# Fitting a nanobody to a nuclease domain

How does a binder grip a surface where oily side chains lie next to charged ones? Covering nonpolar groups is usually favorable, but covering a charge strips away its water and calls for a partner in exchange. This site, with proline, leucine and aromatic rings alongside arginines, posed both problems at once.

The target was a Phage-Barnase-EndoU-ColicinE5/D-RelE like nuclease 3 domain-containing protein: MARQIAVITKKVITLLSLSCPINTPIYIGPSNEAHMKSSHPRDFANYYPHIGLILSQPDYVGVNHKDASIEYVREFKANNDYVKVAVRIAANNYFVRSLYVLNPNRVANFINKGTLKKFDE

The starting binder was a nanobody: QVQLQESGGGSVQAGGSLKLSCAASGRTSSIYLMGWFRQAPGQDREFVATISRGGITDYADSVKGRFTISRDNAKNTGYLQMNSLKPEDTAVYYCAAVLRGGIFIPSDVDYWGQGTQVTVSS

In silico complex, binder last:
Amino acid sequence: MARQIAVITKKVITLLSLSCPINTPIYIGPSNEAHMKSSHPRDFANYYPHIGLILSQPDYVGVNHKDASIEYVREFKANNDYVKVAVRIAANNYFVRSLYVLNPNRVANFINKGTLKKFDE
Amino acid sequence: QVQLQESGGGSVQAGGSLKLSCAASGRTSSIYLMGWFRQAPGQDREFVATISRGGITDYADSVKGRFTISRDNAKNTGYLQMNSLKPEDTAVYYCAAVLRGGIFIPSDVDYWGQGTQVTVSS
């Protein structure tokens, strides 16, 4: 069964000009977990337990224009990792779709191009 | 099962330091994440810090750079070093443990400590 693990906050909605209501739930289900674990097993093992904080206190957020997913990025400075969580609408609900460590060179490019917006505070 | 016992709370002046400990007993090998939440009067429990068995740490933005979480797997004990304390850090601090497969959010916490008061006066 899917469960709620976070909400889409007013700040995210404002930054990304989203049309969903404030505090729209973000869900995760067993198929989402299985996909993340199989796709990036080391990143899943290291960072999946932290997904709640990635979604509530990201460093950057953005919209992926190819698939319309909401992207949350949090820096884990001690590990020099930027961890991305992608959230996508399916059937009326927002679900976590992916979690993995970004290539460091690509993070700098995304920030410089403005594809990722700084969350601030 | 697992029992968590916190210690190290107390009162300090702003700018001071405290070190919290959380000793786990029982079937401690099942614990994947250890960490702390805190609760101030009239507020919900707030994430503070967590550390995985593999040593991955995470901190709430409000405590980054001031608090350091660590873990001694041989003693089954987690530690939270709190430096540069502010009146806003005043709360009951709850040790929390999450078993393998869980997320460090209150609804996923498998075991809670009883809480220890931290009071920071200006």

All structures and binding effects here were computed, and none has been tested experimentally. Numbering runs sequentially along each chain, without an antibody scheme. Every substitution was in the nanobody, and each mutant was compared with the working design, the best one up to that point.

## Y32F/I56L/F104Y

In CDR1, Y32 hydrogen-bonded to the backbone of target A45 and lay against target P49. In CDR2, I56 touched target N46, Y47 and H50, while F104 in CDR3 made a backbone-to-backbone hydrogen bond with that same proline.

Adding Y32F/I56L/F104Y was predicted to make binding much weaker. No reliable bound structure emerged, so the lost hydroxyl, shifted branch and added hydroxyl could not be judged separately.

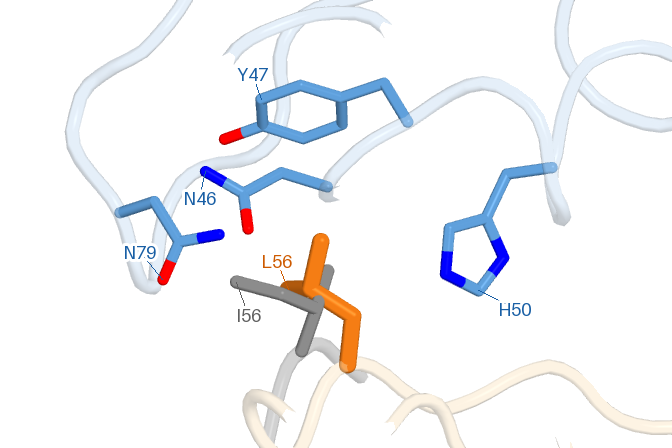
I56L beside target N46, Y47, H50 and N79, with the old side chain gray, the new one orange and target residues blue. Each close-up shows one of several predicted models, with close polar atoms joined by dashes; the text goes by what most predictions agree on, which may be fewer bonds.

## I56H/T57L/D58Y

These substitutions covered three consecutive CDR2 positions. Next to I56, T57 grazed target H50 and F76. D58 rested against target H50, L53 and F76 and formed a salt bridge with target R74.

The change sharply decreased predicted affinity, leaving the binding mode uncertain. Removing the salt bridge was one plausible cause, though a polar ring at 56 or a larger residue at 57 could also have mattered.

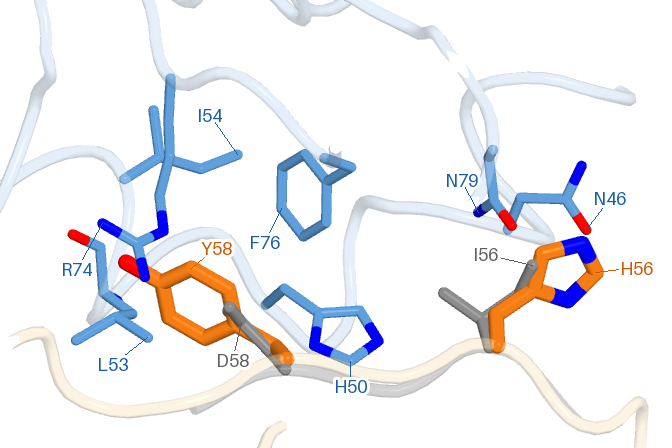
I56H and D58Y overlaid on the earlier pose, near target N46, H50, L53, R74 and F76.

## D108F

D108, in CDR3, formed a salt bridge with target R3. What D108F did, in the prediction, was reduce binding drastically. No dependable complex was found. A phenyl ring can stack on arginine, but it cannot balance the charge, and that was probably what this contact needed.

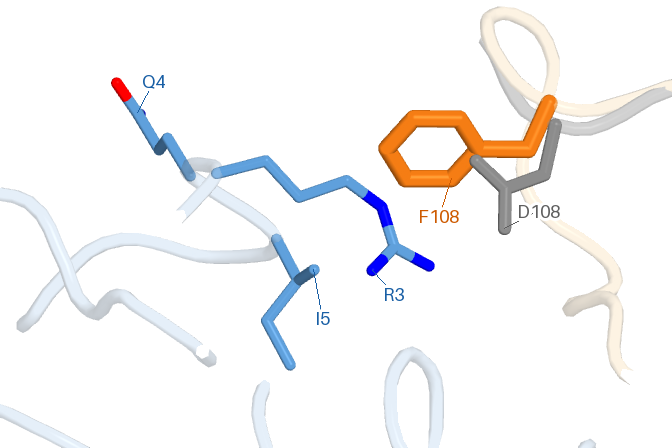
D108F placed on the earlier pose, beside target R3, Q4 and I5.

## D58Y

This mutant changed only the aspartate paired with target R74. It was predicted to be a far worse binder than the working design, with no convincing docked arrangement. D58Y was therefore enough to do the damage without its earlier companions, perhaps through lost charge, added bulk or both.

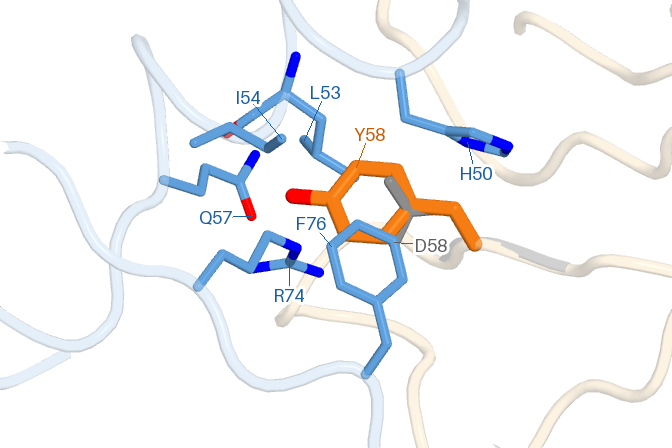
D58Y superimposed on the earlier pose, among target H50, L53, R74 and F76.

## Y59K

Y59, in CDR2, hydrogen-bonded to target R74 through its own backbone. Predicted binding after Y59K was about the same, and the substitution was not kept. Lysine made the same bond, which suggested that the main chain did the work here and left some freedom in the side chain.

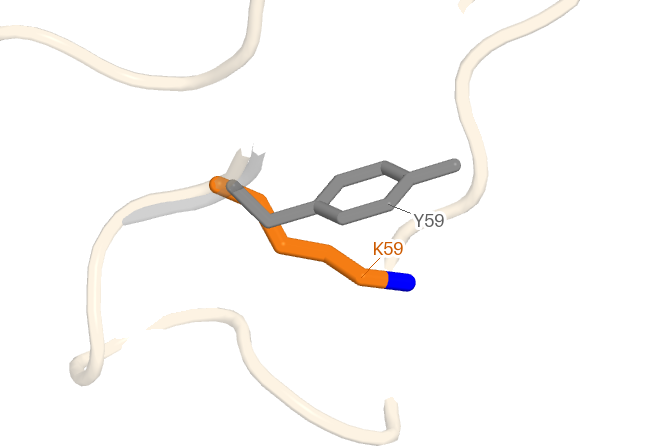
Y59K, with no target residue close enough to be drawn.

## D58G

Glycine removed the side chain that met target H50, L53, F76 and R74. The predicted interaction suffered badly, and the nanobody could not be placed with confidence. Because glycine adds no bulk, crowding alone could not account for the sensitivity of position 58. The aspartate seemed to contribute something of its own, most likely charge and fit.

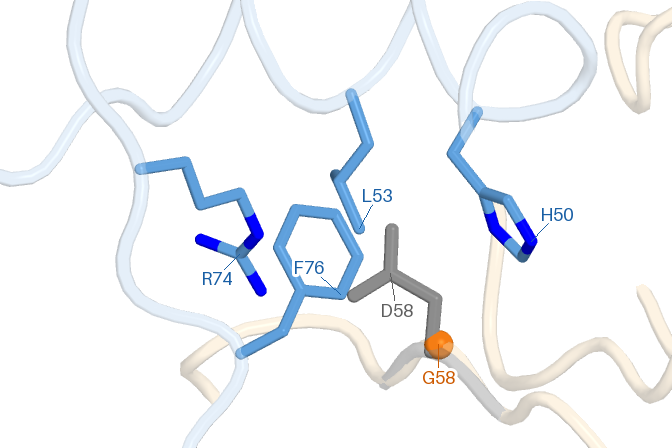
D58G on the earlier pose, with target H50, L53, R74 and F76.

## G101Y

G101, in CDR3, only brushed target Y48. Adding G101Y was expected to weaken binding greatly, and it gave no trustworthy complex. So faint a contact did not explain the loss. Glycine allows backbone angles that other residues resist, and the loop may have depended on that.

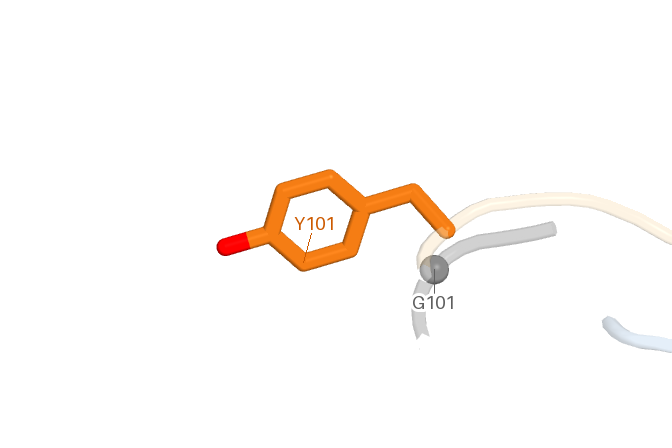
G101Y laid onto the earlier pose, with no target residue near enough to show.

## D58N/G102A/D108Q

D58 and D108 paired with target R74 and R3, respectively, while G102 lightly touched target P49. The triple change cut predicted affinity steeply and left the pose unresolved. Amides can still hydrogen-bond, but they are neutral, so both salt bridges were forfeited. The added methyl at 102 may also have played a part.

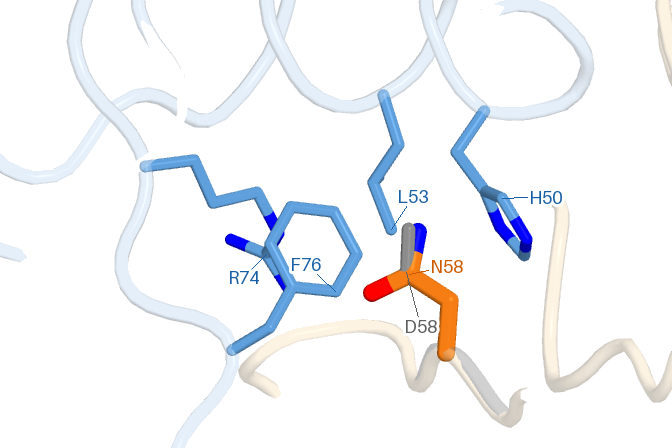
D58N mapped onto the earlier pose, near target H50, L53, R74 and F76.

## L33I/Y59F/I103V

L33, in CDR1, leaned on target P49, and Y59 made its backbone bond to target R74. I103, in CDR3, sat among target I5, Y48, P49 and I51. What these substitutions did was boost predicted binding, and the mutant became the working design.

I33 and F59 preserved their predecessors' contacts. V103 lost touch with target I5 but retained the other three. Elsewhere, binder S52 reached target P49, and binder I56 gained contact with target F76 and a backbone hydrogen bond to target H50. The trimmed side chains may have let CDR2 settle closer, although no single substitution could be credited.

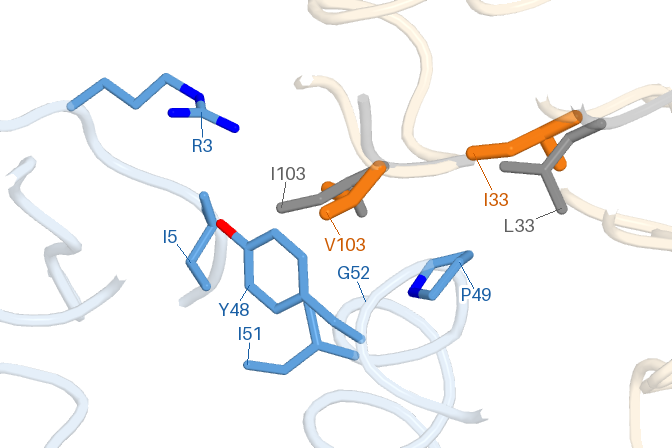
I103V and L33I, with target I5, Y48, P49 and I51 among the residues drawn.

## D58E/F59W/V103F

All three side chains grew: D58 at target R74, F59 with its backbone bond to the same arginine, and V103 against target Y48, P49 and I51.

The mutant was predicted to bind far worse than the working design and had no well-defined pose. Glutamate retained the negative charge, but its extra length could have misplaced it. Either larger ring could equally have been responsible.

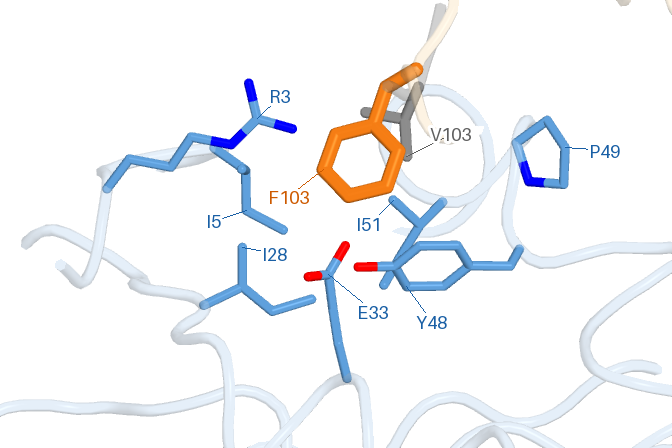
V103F near target I5, Y48, P49 and I51.

## S52V

S52, in CDR2, touched target P49. Predicted binding after S52V was stronger, and the substitution joined the working design.

V52 contacted both P49 and H50 of the target. Replacing a small polar side chain with a compact nonpolar one probably covered those rings better and avoided the cost of partly burying a hydroxyl.

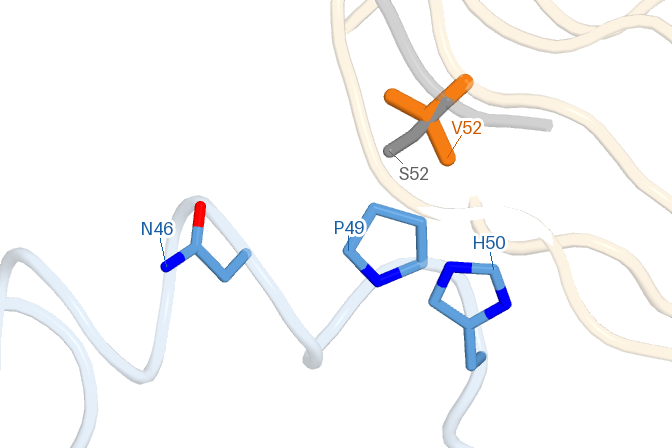
S52V beside target N46, P49 and H50.

## V103L

V103 nestled against target Y48, P49 and I51. With V103L, the modelled interaction suffered severely, and no credible complex remained.

Isoleucine, the same size as leucine, had been accommodated here in the starting design, so shape was a likelier cause than volume. Valine and isoleucine both branch next to the backbone, whereas leucine and the phenylalanine tried earlier carry their bulk farther out.

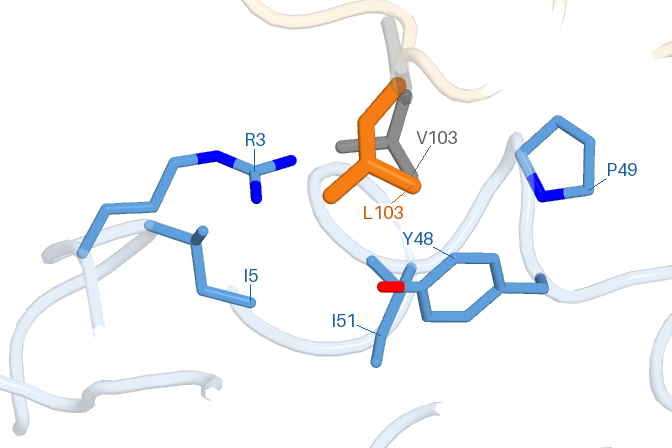
V103L with target R3, I5, Y48, P49 and I51.

## Y32I/I56L/F104T

By now Y32 touched only target P49, and F104 still shared a backbone hydrogen bond with it. I56 lay against target N46, Y47 and N79 and bonded through its backbone to target H50.

Adding Y32I/I56L/F104T was expected to make binding much weaker, and no firm pose was obtained. Losing two aromatic rings might have loosened the loops, but I56L, shared with the first mutant, was also a suspect.

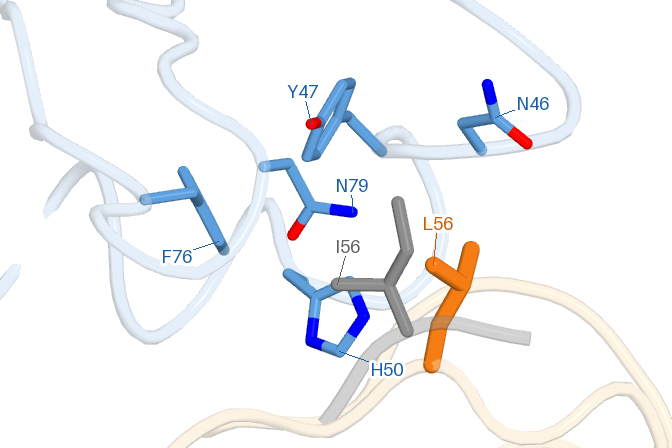
I56L overlaid on the earlier pose, by target N46, Y47, H50, F76 and N79.

## D108Q

This time the aspartate paired with target R3 was changed to glutamine alone. The change greatly decreased predicted affinity and left the nanobody's placement uncertain. With both an aromatic and a polar neutral replacement faring poorly, the negative charge looked like the important feature.

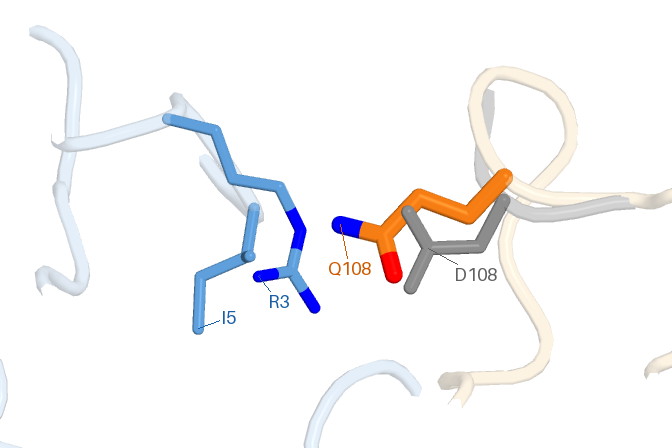
D108Q set on the earlier pose, next to target R3 and I5.

## Y32W/I33L/D58V

Y32 and I33 both rested on target P49, and D58 held its salt bridge to target R74. What this combination did was reduce predicted binding heavily, with no reliable structure to inspect. Valine might have suited target L53 and F76, but it offered the arginine no partner. That fitted the other results at 58, though the CDR1 substitutions could have contributed.

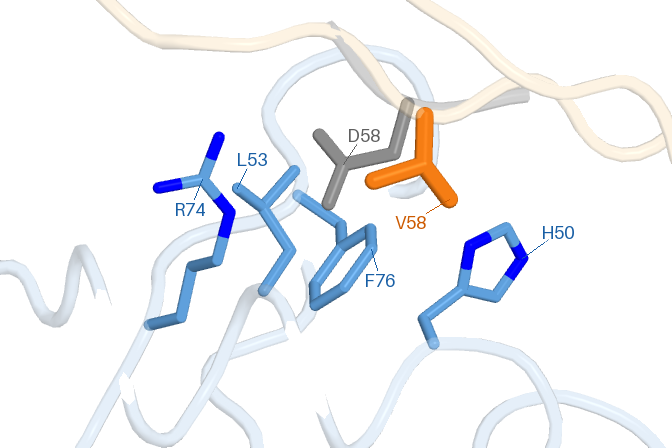
D58V superimposed on the earlier pose, among target H50, L53, R74 and F76.

## I33L/I56V/F59Y

This mutant restored the starting residues at 33, beside target P49, and at 59, bonded to target R74. It also shortened I56, which touched target N46, Y47 and N79.

It was predicted to be a much worse binder than the working design, with no settled pose. Since L33 and Y59 had been compatible with docking before, suspicion fell on the methyl group lost at 56, but I56V was never tested alone.

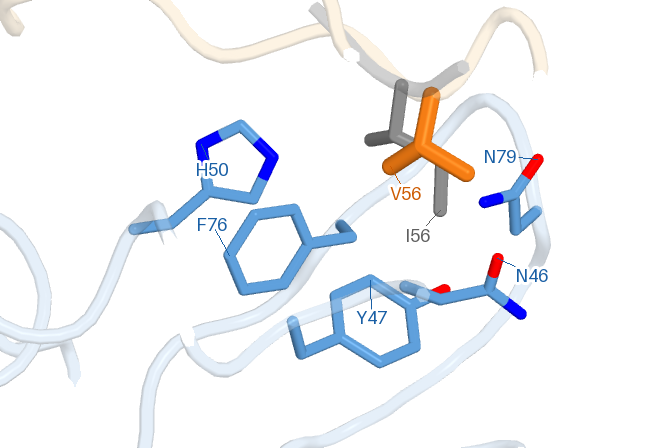
I56V near target N46, Y47, H50, F76 and N79.

## I56Y

Here I56 alone was replaced, in its niche between target N46, Y47, H50 and N79. Predicted binding after I56Y was far weaker, and no convincing complex formed. The ring probably fitted poorly. Leucine, histidine and valine had also appeared only in poorly performing mutants, consistent with a preference for isoleucine's particular shape.

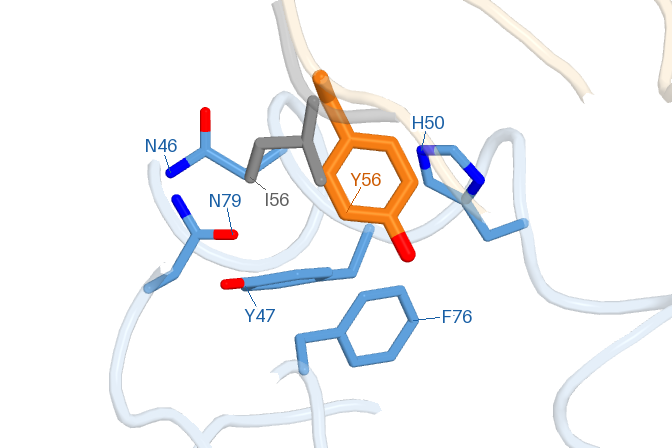
I56Y laid onto the earlier pose, with target N46, Y47, H50, F76 and N79.

## The resulting design

The best design carried L33I/S52V/Y59F/I103V. It had a confidently modelled interface and was predicted to bind far better than the starting nanobody.

Its sequence was: QVQLQESGGGSVQAGGSLKLSCAASGRTSSIYIMGWFRQAPGQDREFVATIVRGGITDFADSVKGRFTISRDNAKNTGYLQMNSLKPEDTAVYYCAAVLRGGVFIPSDVDYWGQGTQVTVSS

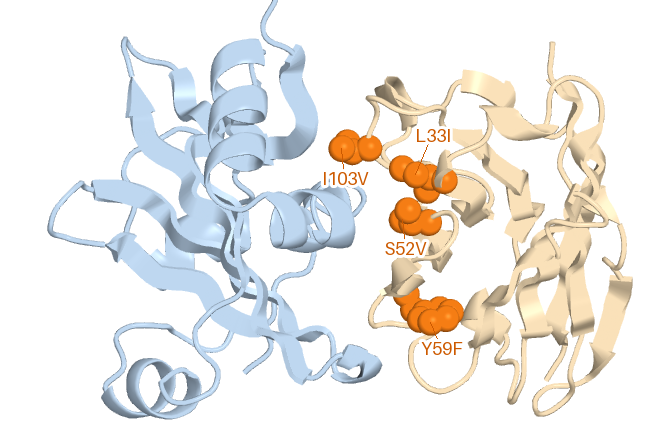
The whole final complex, with the target pale blue, the binder pale orange and side chains that differ from the start as orange spheres.

## What this target wants from a binder

The predictions favored compact nonpolar side chains around target P49 and its neighbors. Binder I33, V52 and V103 gathered there with Y32, while I56 covered target N46 and Y47. Valine at 52 was the one gain traced to a single substitution. At 56 and 103, branching next to the backbone appeared to suit the site, with isoleucine favored at 56 and valine or isoleucine accommodated at 103.

They also favored two aspartates, binder D58 facing target R74 and binder D108 facing target R3. Backbone hydrogen bonds from binder positions 56, 59 and 104 supported the interface, and 59 tolerated quite different side chains.

The changes to avoid, on this computed evidence, were replacing either aspartate, putting tyrosine at 56 or in place of G101, and putting leucine at 103.